Side chain changes in a minibinder against a DUF86 domain-containing protein

The target is a DUF86 domain-containing protein from the Patescibacteria group, possibly just one domain of it: MSIPSFNPKKNYLVYITDIIEAIDLIDIYCKGVSEERFSQDIQLQDSVIRRFQIIGEAAGHIPDELRKEFPNIPWKKIVAQRNLIIHDYATVRSGEVWMVIQKDLPVLKPQLIVVKEYLQKQ

The starting binder has 63 residues: SLKDFYDMDSPDEIAALDVDKMTPEDFSWFVLELLIALFGGGTKAEQDAYLDVYRRYRAKVDQ

Folding the sequences together gives this model.
Amino acid sequence: MSIPSFNPKKNYLVYITDIIEAIDLIDIYCKGVSEERFSQDIQLQDSVIRRFQIIGEAAGHIPDELRKEFPNIPWKKIVAQRNLIIHDYATVRSGEVWMVIQKDLPVLKPQLIVVKEYLQKQ
Amino acid sequence: SLKDFYDMDSPDEIAALDVDKMTPEDFSWFVLELLIALFGGGTKAEQDAYLDVYRRYRAKVDQ
């Protein structure tokens, strides 16, 4: 785990990197796993949900400053709308977790890599 | 547009999102918002609104 630096842009880089690494771990966990196997494997589901938790928490710390550099990315919702005390959340179905892994994370990850590379060059 | 989508502030505005106009890339950023709502401190109403949009997108696009 990287220790956050005093430079605000390095803090954003840490959060973006944490998100990408969590996606990569999900890919490792699910390599060679069928949808049927995933739906029956509670321990695997819990491991993926923990990575989703890390993603959501890290993305919630990404500040409005990046919005100005990447105006097409929805930073407003990521940062400005947080309710820090809410722990009651809707039940996500295992089939929906599976669809996020298979359909959405592969599309999101290349876009996050672009943000990471931008931040590395700052 | 993507900016119009991400300027939404209420569960009712989120739920009214037109999924038919989203590219897969727009939707992937929506999924990040969904994960923030579920796991980064969203309200129950926000969580429900994001899940409703996700379910509508999957039902229409993946058919």

The binder lays helix 3 along a largely nonpolar surface that includes target F52, I55, A59, P74 and L108. Its helix 4 meets a more polar region around target Y89, E96 and D104, while helix 1 sits by the target loop at N72. All structures and binding effects here are computed, so treat them as plausible estimates that nobody has measured. Each trial changes the best binder so far, which I call the parent.

Trial 1 makes D7S, S28A and E46D, for no predicted gain or loss, so the parent stays. S7 gives up a salt bridge to target R67. A28 loses the hydrogen bond to target Q111 but still rests against target V107 and L108, and D46 only grazes target K76. Neither lost bond seems essential.

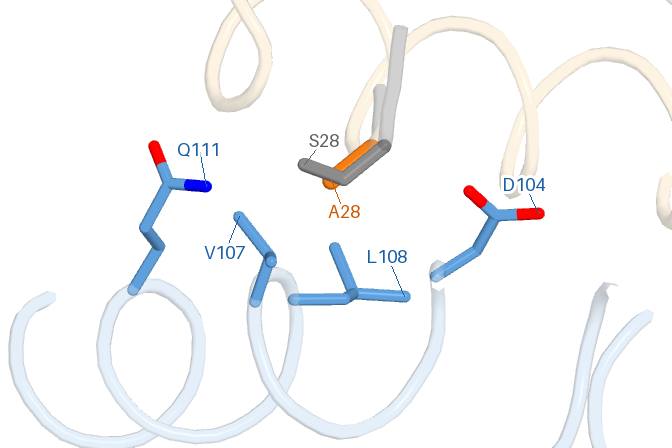
S28A beside target D104, V107, L108 and Q111, with the old side chain gray, the new one orange and target residues blue. Only one of the repeated predictions is pictured each time, with dashes for its possible hydrogen bonds; the text counts only contacts that most of the models share.

In trial 2, K3F with F39V, the modelled interaction loses strength against the parent. K3 hardly reaches the target, whereas F39 lies against target I49, F52 and Q53. Valine may be too short to cover that patch, though the variant cannot be placed reliably enough to check.

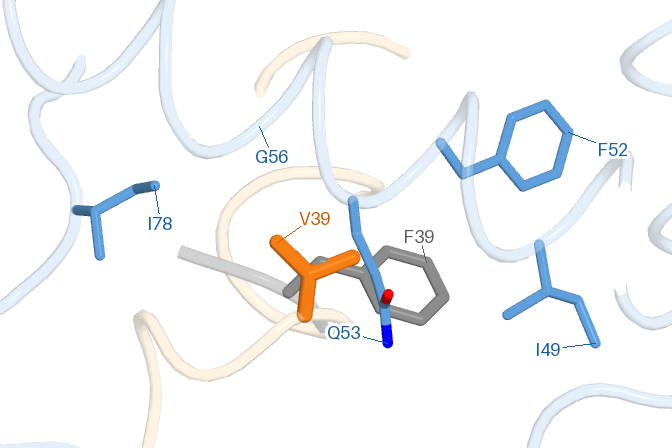
F39V with target I49, F52, Q53, G56 and I78.

Trial 3, L35F with Y54W, is expected to bind about as well as the parent and is not kept. F35 retains target F52 and I55 and adds target V100 and L105. W54 adds target M99 and still bonds to target D104, but loses the hydrogen bond to the backbone of target V100. Binder D7 and V31 also lose contacts, so gains and losses may cancel.

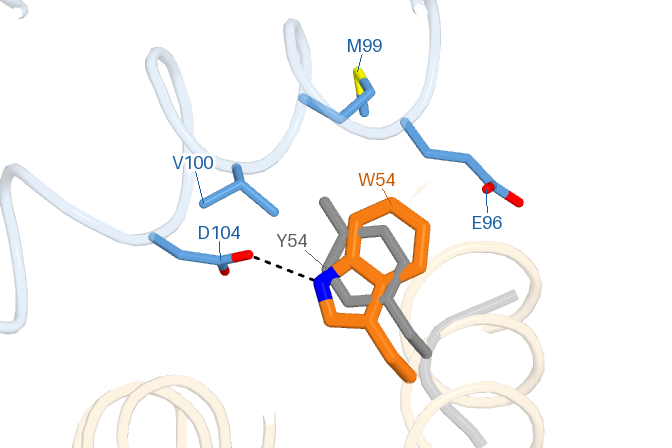
Y54W with target E96, M99, V100 and D104.

Trial 4, D9Q with F39G, probably leaves the binder holding less tightly, going by the prediction. Q9 loses a faint contact with target K77, and G39 only brushes target F52 and Q53. The binder shifts, and its E25 and S28 lose packing too. Removing the ring is a plausible cause, although it is not tested alone.

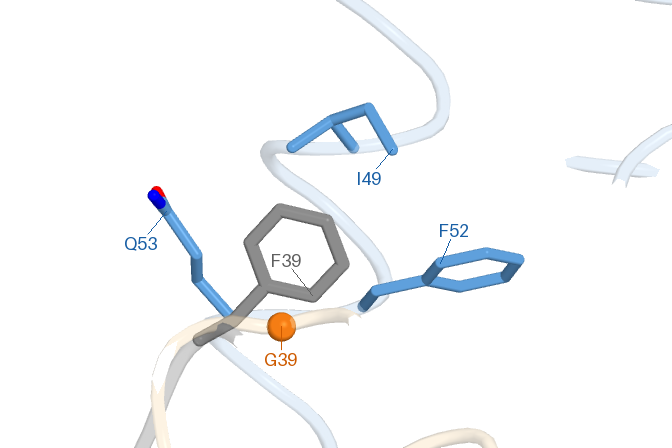
F39G with target I49, F52 and Q53.

Trial 5 combines S28V, I36L and R55W and is a drop, with weaker predicted binding. It removes the hydroxyl that bonds to target Q111, reshapes the side chain against target G56, A59 and I78, and takes away the charge paired with target E96. No dependable structure emerges to show which matters.

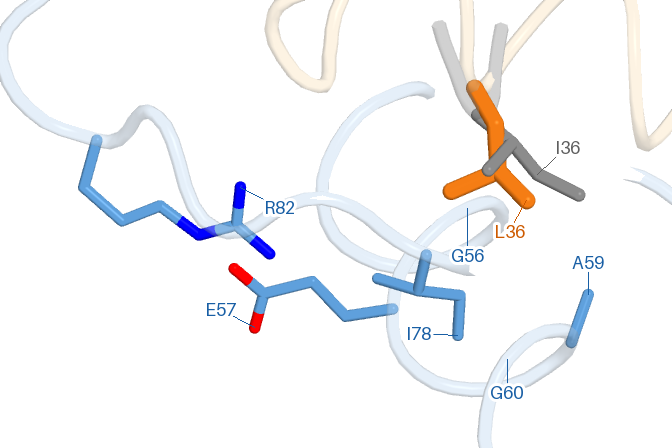
I36L with target G56, A59, G60 and I78.

With F5W and K44R in trial 6, the predicted interaction gains strength, and this becomes the parent. W5 reaches target P74, where F5 has no steady contact. R44 trades target Y89 for target D88 and A90, and binder E46 gains a salt bridge to target R82. Either larger side chain could be responsible.

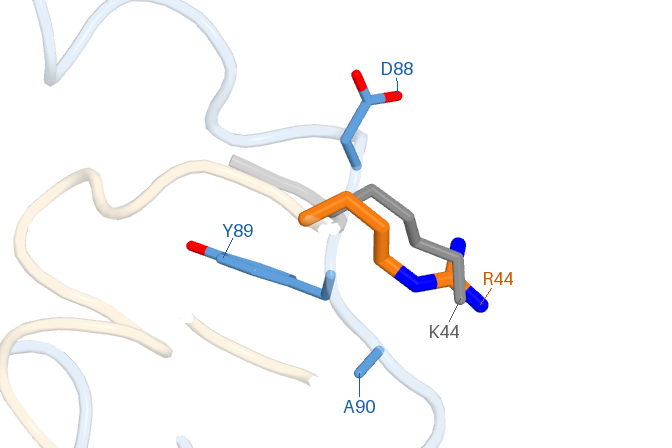
K44R with target D88, Y89 and A90.

Trial 7, G40A alone, is expected to bind more tightly and is carried forward. G40, at the end of helix 3, skims target G56 and E57. Alanine adds light contacts with target V79, A80 and R82, although binder E46 loses its salt bridge. The methyl group may fill a small gap, and alanine also generally stabilizes a helix better than glycine.

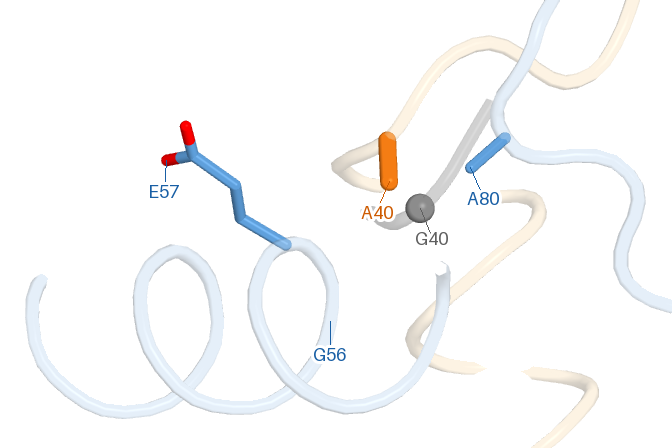
G40A with target G56, E57 and A80.

Trial 8, R44M with L51V, likely loosens binding, by the prediction. In the current parent R44 forms a salt bridge with target D88, which neutral methionine cannot do, and M44 leans on target Y89 instead. V51 makes firmer contact than leucine, against target R93 and E96, but binder L35 and L38 lose packing. The new contacts apparently do not repay the losses.

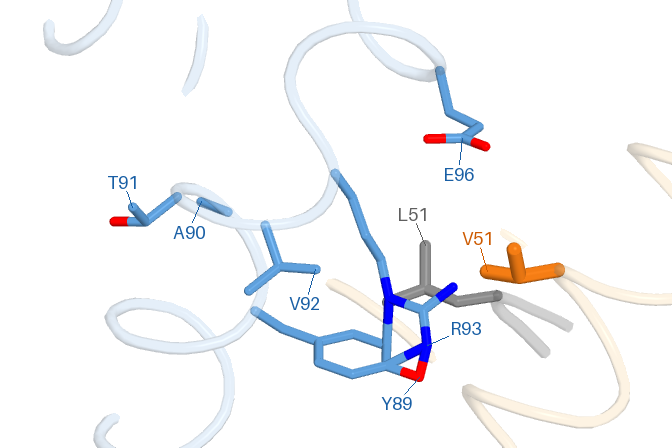
L51V with target T91, V92, R93 and E96.

Trial 9 brings W29S, T43R and Q47L, a drop with far weaker predicted binding and no trustworthy placement. T43 and Q47 hardly engage the target in the parent. W29 nestles among target I73, P74, W75, L108 and L112 and hydrogen bonds to target Q111. Serine cannot fill that space, which makes it the main suspect.

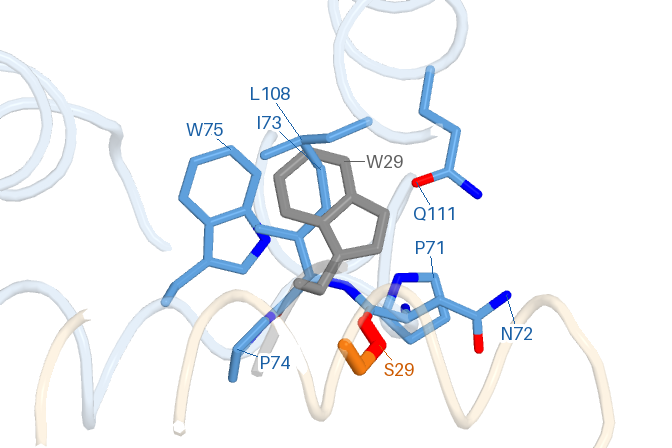
W29S with target I73, P74, W75, L108 and Q111.

In trial 10, F27V with R55Q, the modelled interaction loses a great deal of strength. V27 scarcely reaches target D104, which the ring rests against. Q55 keeps only a hydrogen bond to target E96, giving up the salt bridge and a bond to the backbone of target T91. Binder E25, S28 and V31 also lose packing, so both helices may be less well seated.

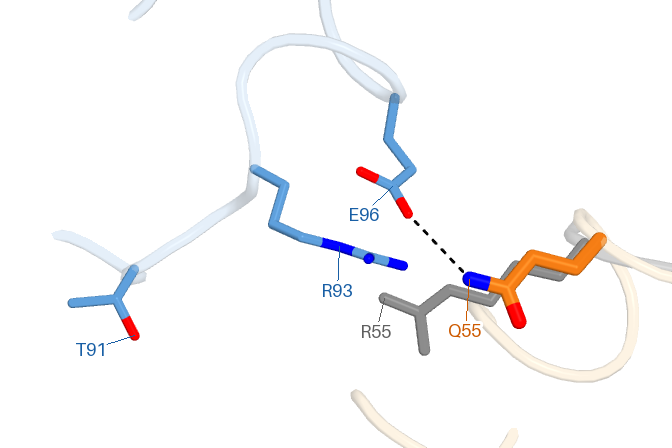
R55Q with target T91, R93 and E96.

Trial 11, with W5F, S10T and E33G, is predicted to bind as well as the parent, which stays. W5 has no steady contact in this parent, while F5 meets target K77 through packing and a backbone hydrogen bond. Position 10 stays off the interface. G33 loses the glutamate's hydrogen bond and packing with target K76, while binder L32 and I36 gain target I78. It looks like an even trade.

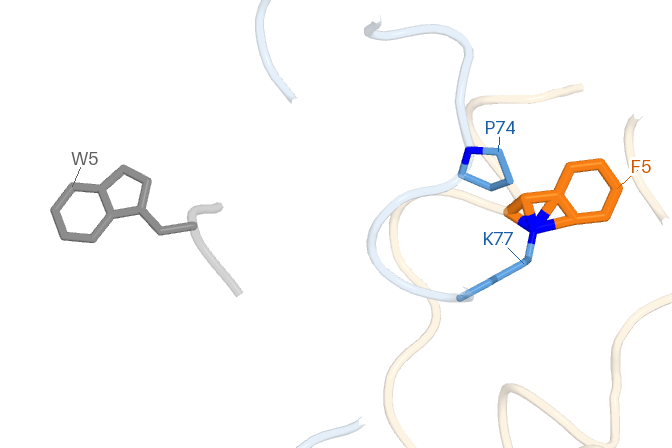
W5F with target P74 and K77, the old binder laid onto the new pose.

Trial 12, W29I alone, leaves the binder with a far weaker predicted hold and no reliable pose. Isoleucine is hydrophobic, but it lacks both the broad ring that spans target P74 to L108 and the NH that bonds to target Q111. Being greasy is evidently not enough here.

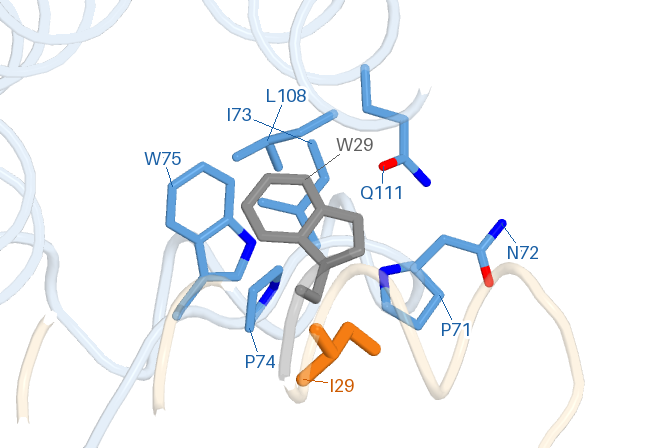
W29I with target I73, P74, W75, L108 and Q111.

Trial 13 makes W5F, Y6A and E33G, a keeper with better predicted binding. F5 settles on target P74, and G33 again gives up the side chain contacts with target K76. Y6 has no steady contact, but A6 pairs its backbone with that of target K76, which binder D7 and D9 now engage too. Comparison with trial 11 suggests that the smaller residue at 6 lets the backbone come closer, although that trial also carries S10T. All three changes go forward.

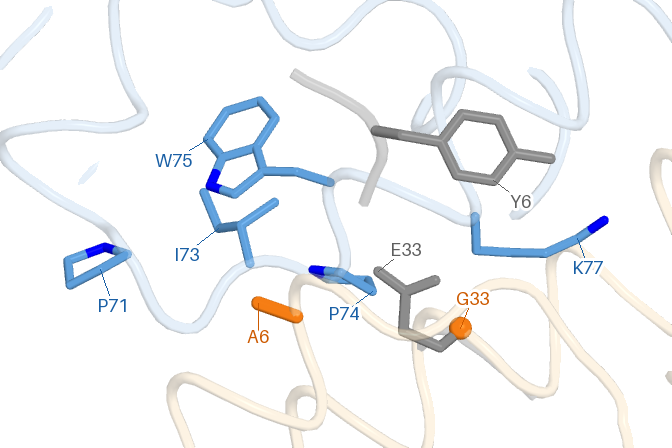
Y6A and E33G with target P71, I73, P74, W75 and K77, the old binder laid onto the new pose.

With W29L and V31R in trial 14, the computed interaction is far weaker than the parent's, and its geometry is uncertain. Leucine, like isoleucine, cannot reproduce the tryptophan's shape or hydrogen bond. Arginine might pair with target D104, but it could also crowd the spot where valine fits against target V100. Either could contribute.

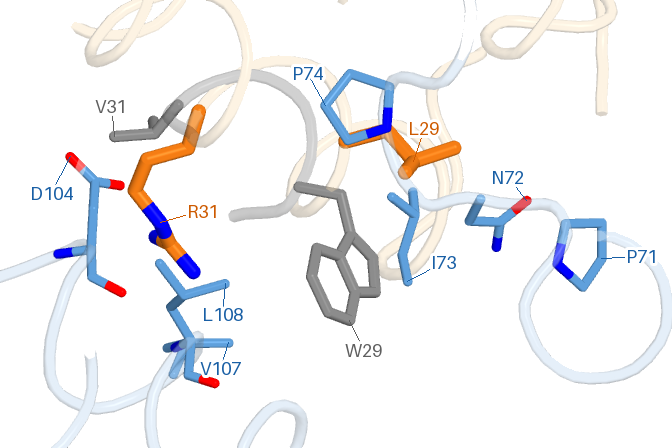
W29L and V31R with target I73, P74, D104, V107 and L108, the variant laid onto the earlier design's pose.

Trial 15, A6Y with A40G, is expected to bind less tightly. Y6 lies against target R67 and gives up the backbone pairing with target K76. G40 loses the snug fit against target G56, E57 and Q81, and the binder shifts. Both changes restore starting residues, and the result agrees with trials 7 and 13.

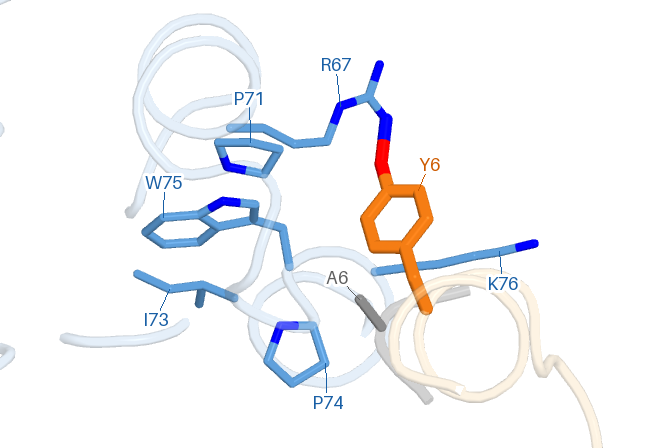
A6Y with target R67, P74, W75 and K76.

Trial 16, with F5R, E25L and R44L, probably leaves binding much weaker, as modelled. R5 loses target P74. L25 still touches target Q111 but no longer hydrogen bonds to it, and L44 lets go of target D88 and A90. The binder moves and loses its backbone bonds to target K76. With losses on three helices, no single change can take the blame.

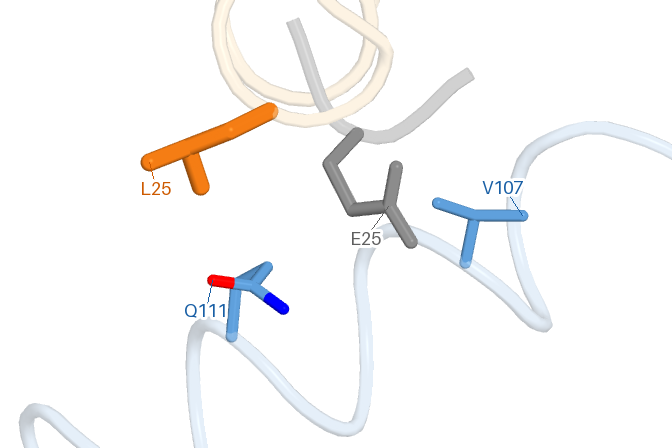
E25L with target V107 and Q111.

Trial 17 tries L2F, F27Y and R55E, a drop with far weaker predicted binding. In the parent, L2 grazes target N72, F27 rests on target D104 and R55 pairs with target E96. E55 could suit nearby target R93, but it would repel target E96. That is a reasonable suspicion, though there is no reliable pose to confirm it.

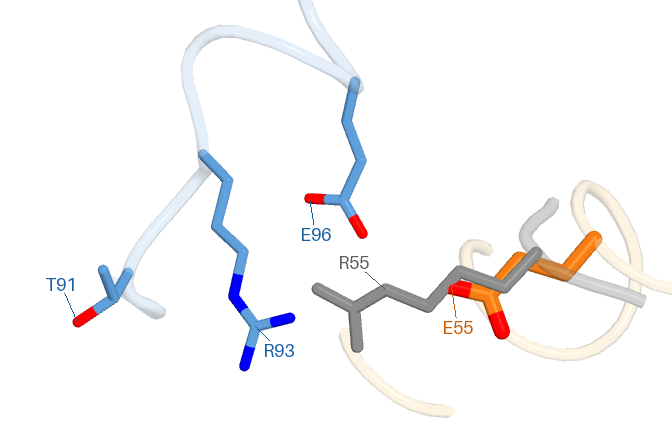
R55E with target T91, R93 and E96.

In trial 18, D9E alone, the predicted interaction loses strength. D9, in the loop after helix 1, sits against target K76, while E9 finds no steady partner. The backbone bonds from binder A6 and D7 to that lysine also disappear. The charge is unchanged, so length or local backbone preference probably matters.

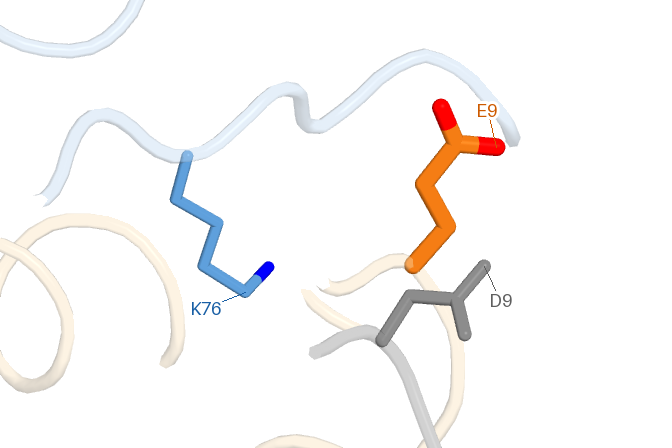
D9E with target K76.

Trial 19, M8A, is expected to bind about as well as the parent and is not adopted. M8 only brushes target K76 and K77, and A8 still brushes the former. Binder Q47 gains contact with target Y89. Unlike its neighbor D9, this side chain seems to contribute little.

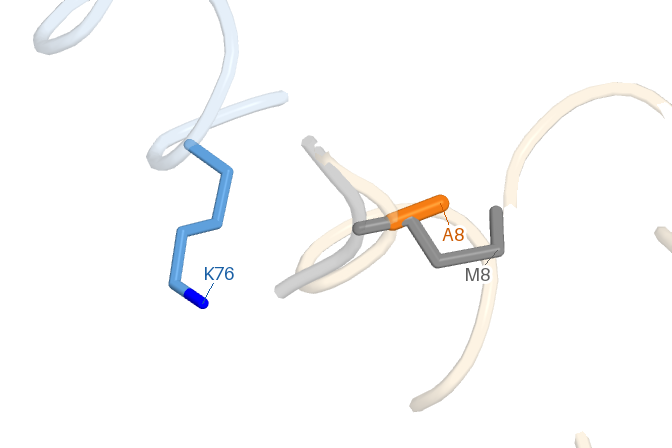
M8A with target K76.

The best design comes from trial 13 and is predicted to bind far better than the start, with a confidently modelled interface. It carries Y6A, E33G, G40A and K44R, with position 5 back to phenylalanine: SLKDFADMDSPDEIAALDVDKMTPEDFSWFVLGLLIALFAGGTRAEQDAYLDVYRRYRAKVDQ

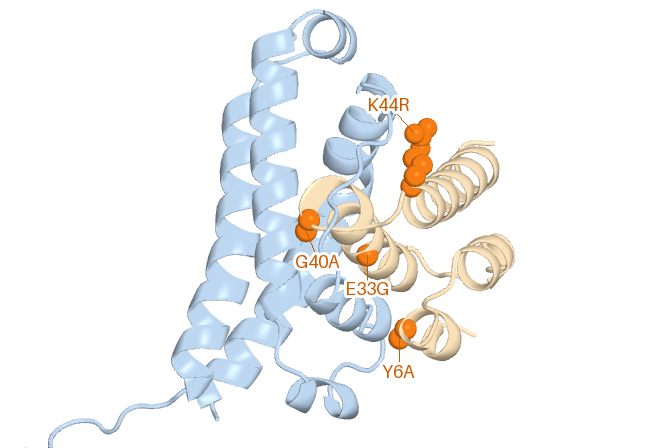
The final complex, with the target pale blue, the binder pale orange and the side chains that differ from the start as orange spheres.

For this target, the predictions favor a nonpolar face on binder helix 3. The clearest requirement is tryptophan at 29, against target I73, L108, Q111 and L112. Binder L32, L35 and I36 continue that face, F39 covers target I49 and F52, and alanine beats glycine at 40. On helix 4, the favored designs have arginine at 44 and 55, near target D88 and E96, though that evidence comes from combined changes. Binder Y54 and R58 supply polar partners for target D104. Near helix 1, the predictions favor small residues at 6 and 33 together with aspartate at 9, an arrangement in which the binder backbone bonds to target K76.

They argue against aliphatic replacements for binder W29 and against lengthening D9, and, less directly, against shrinking F39 or removing the positive charge at 44 or 55. Extra bulk at 35 and 54 brings no predicted benefit, while positions 8 and 28 appear to tolerate alanine.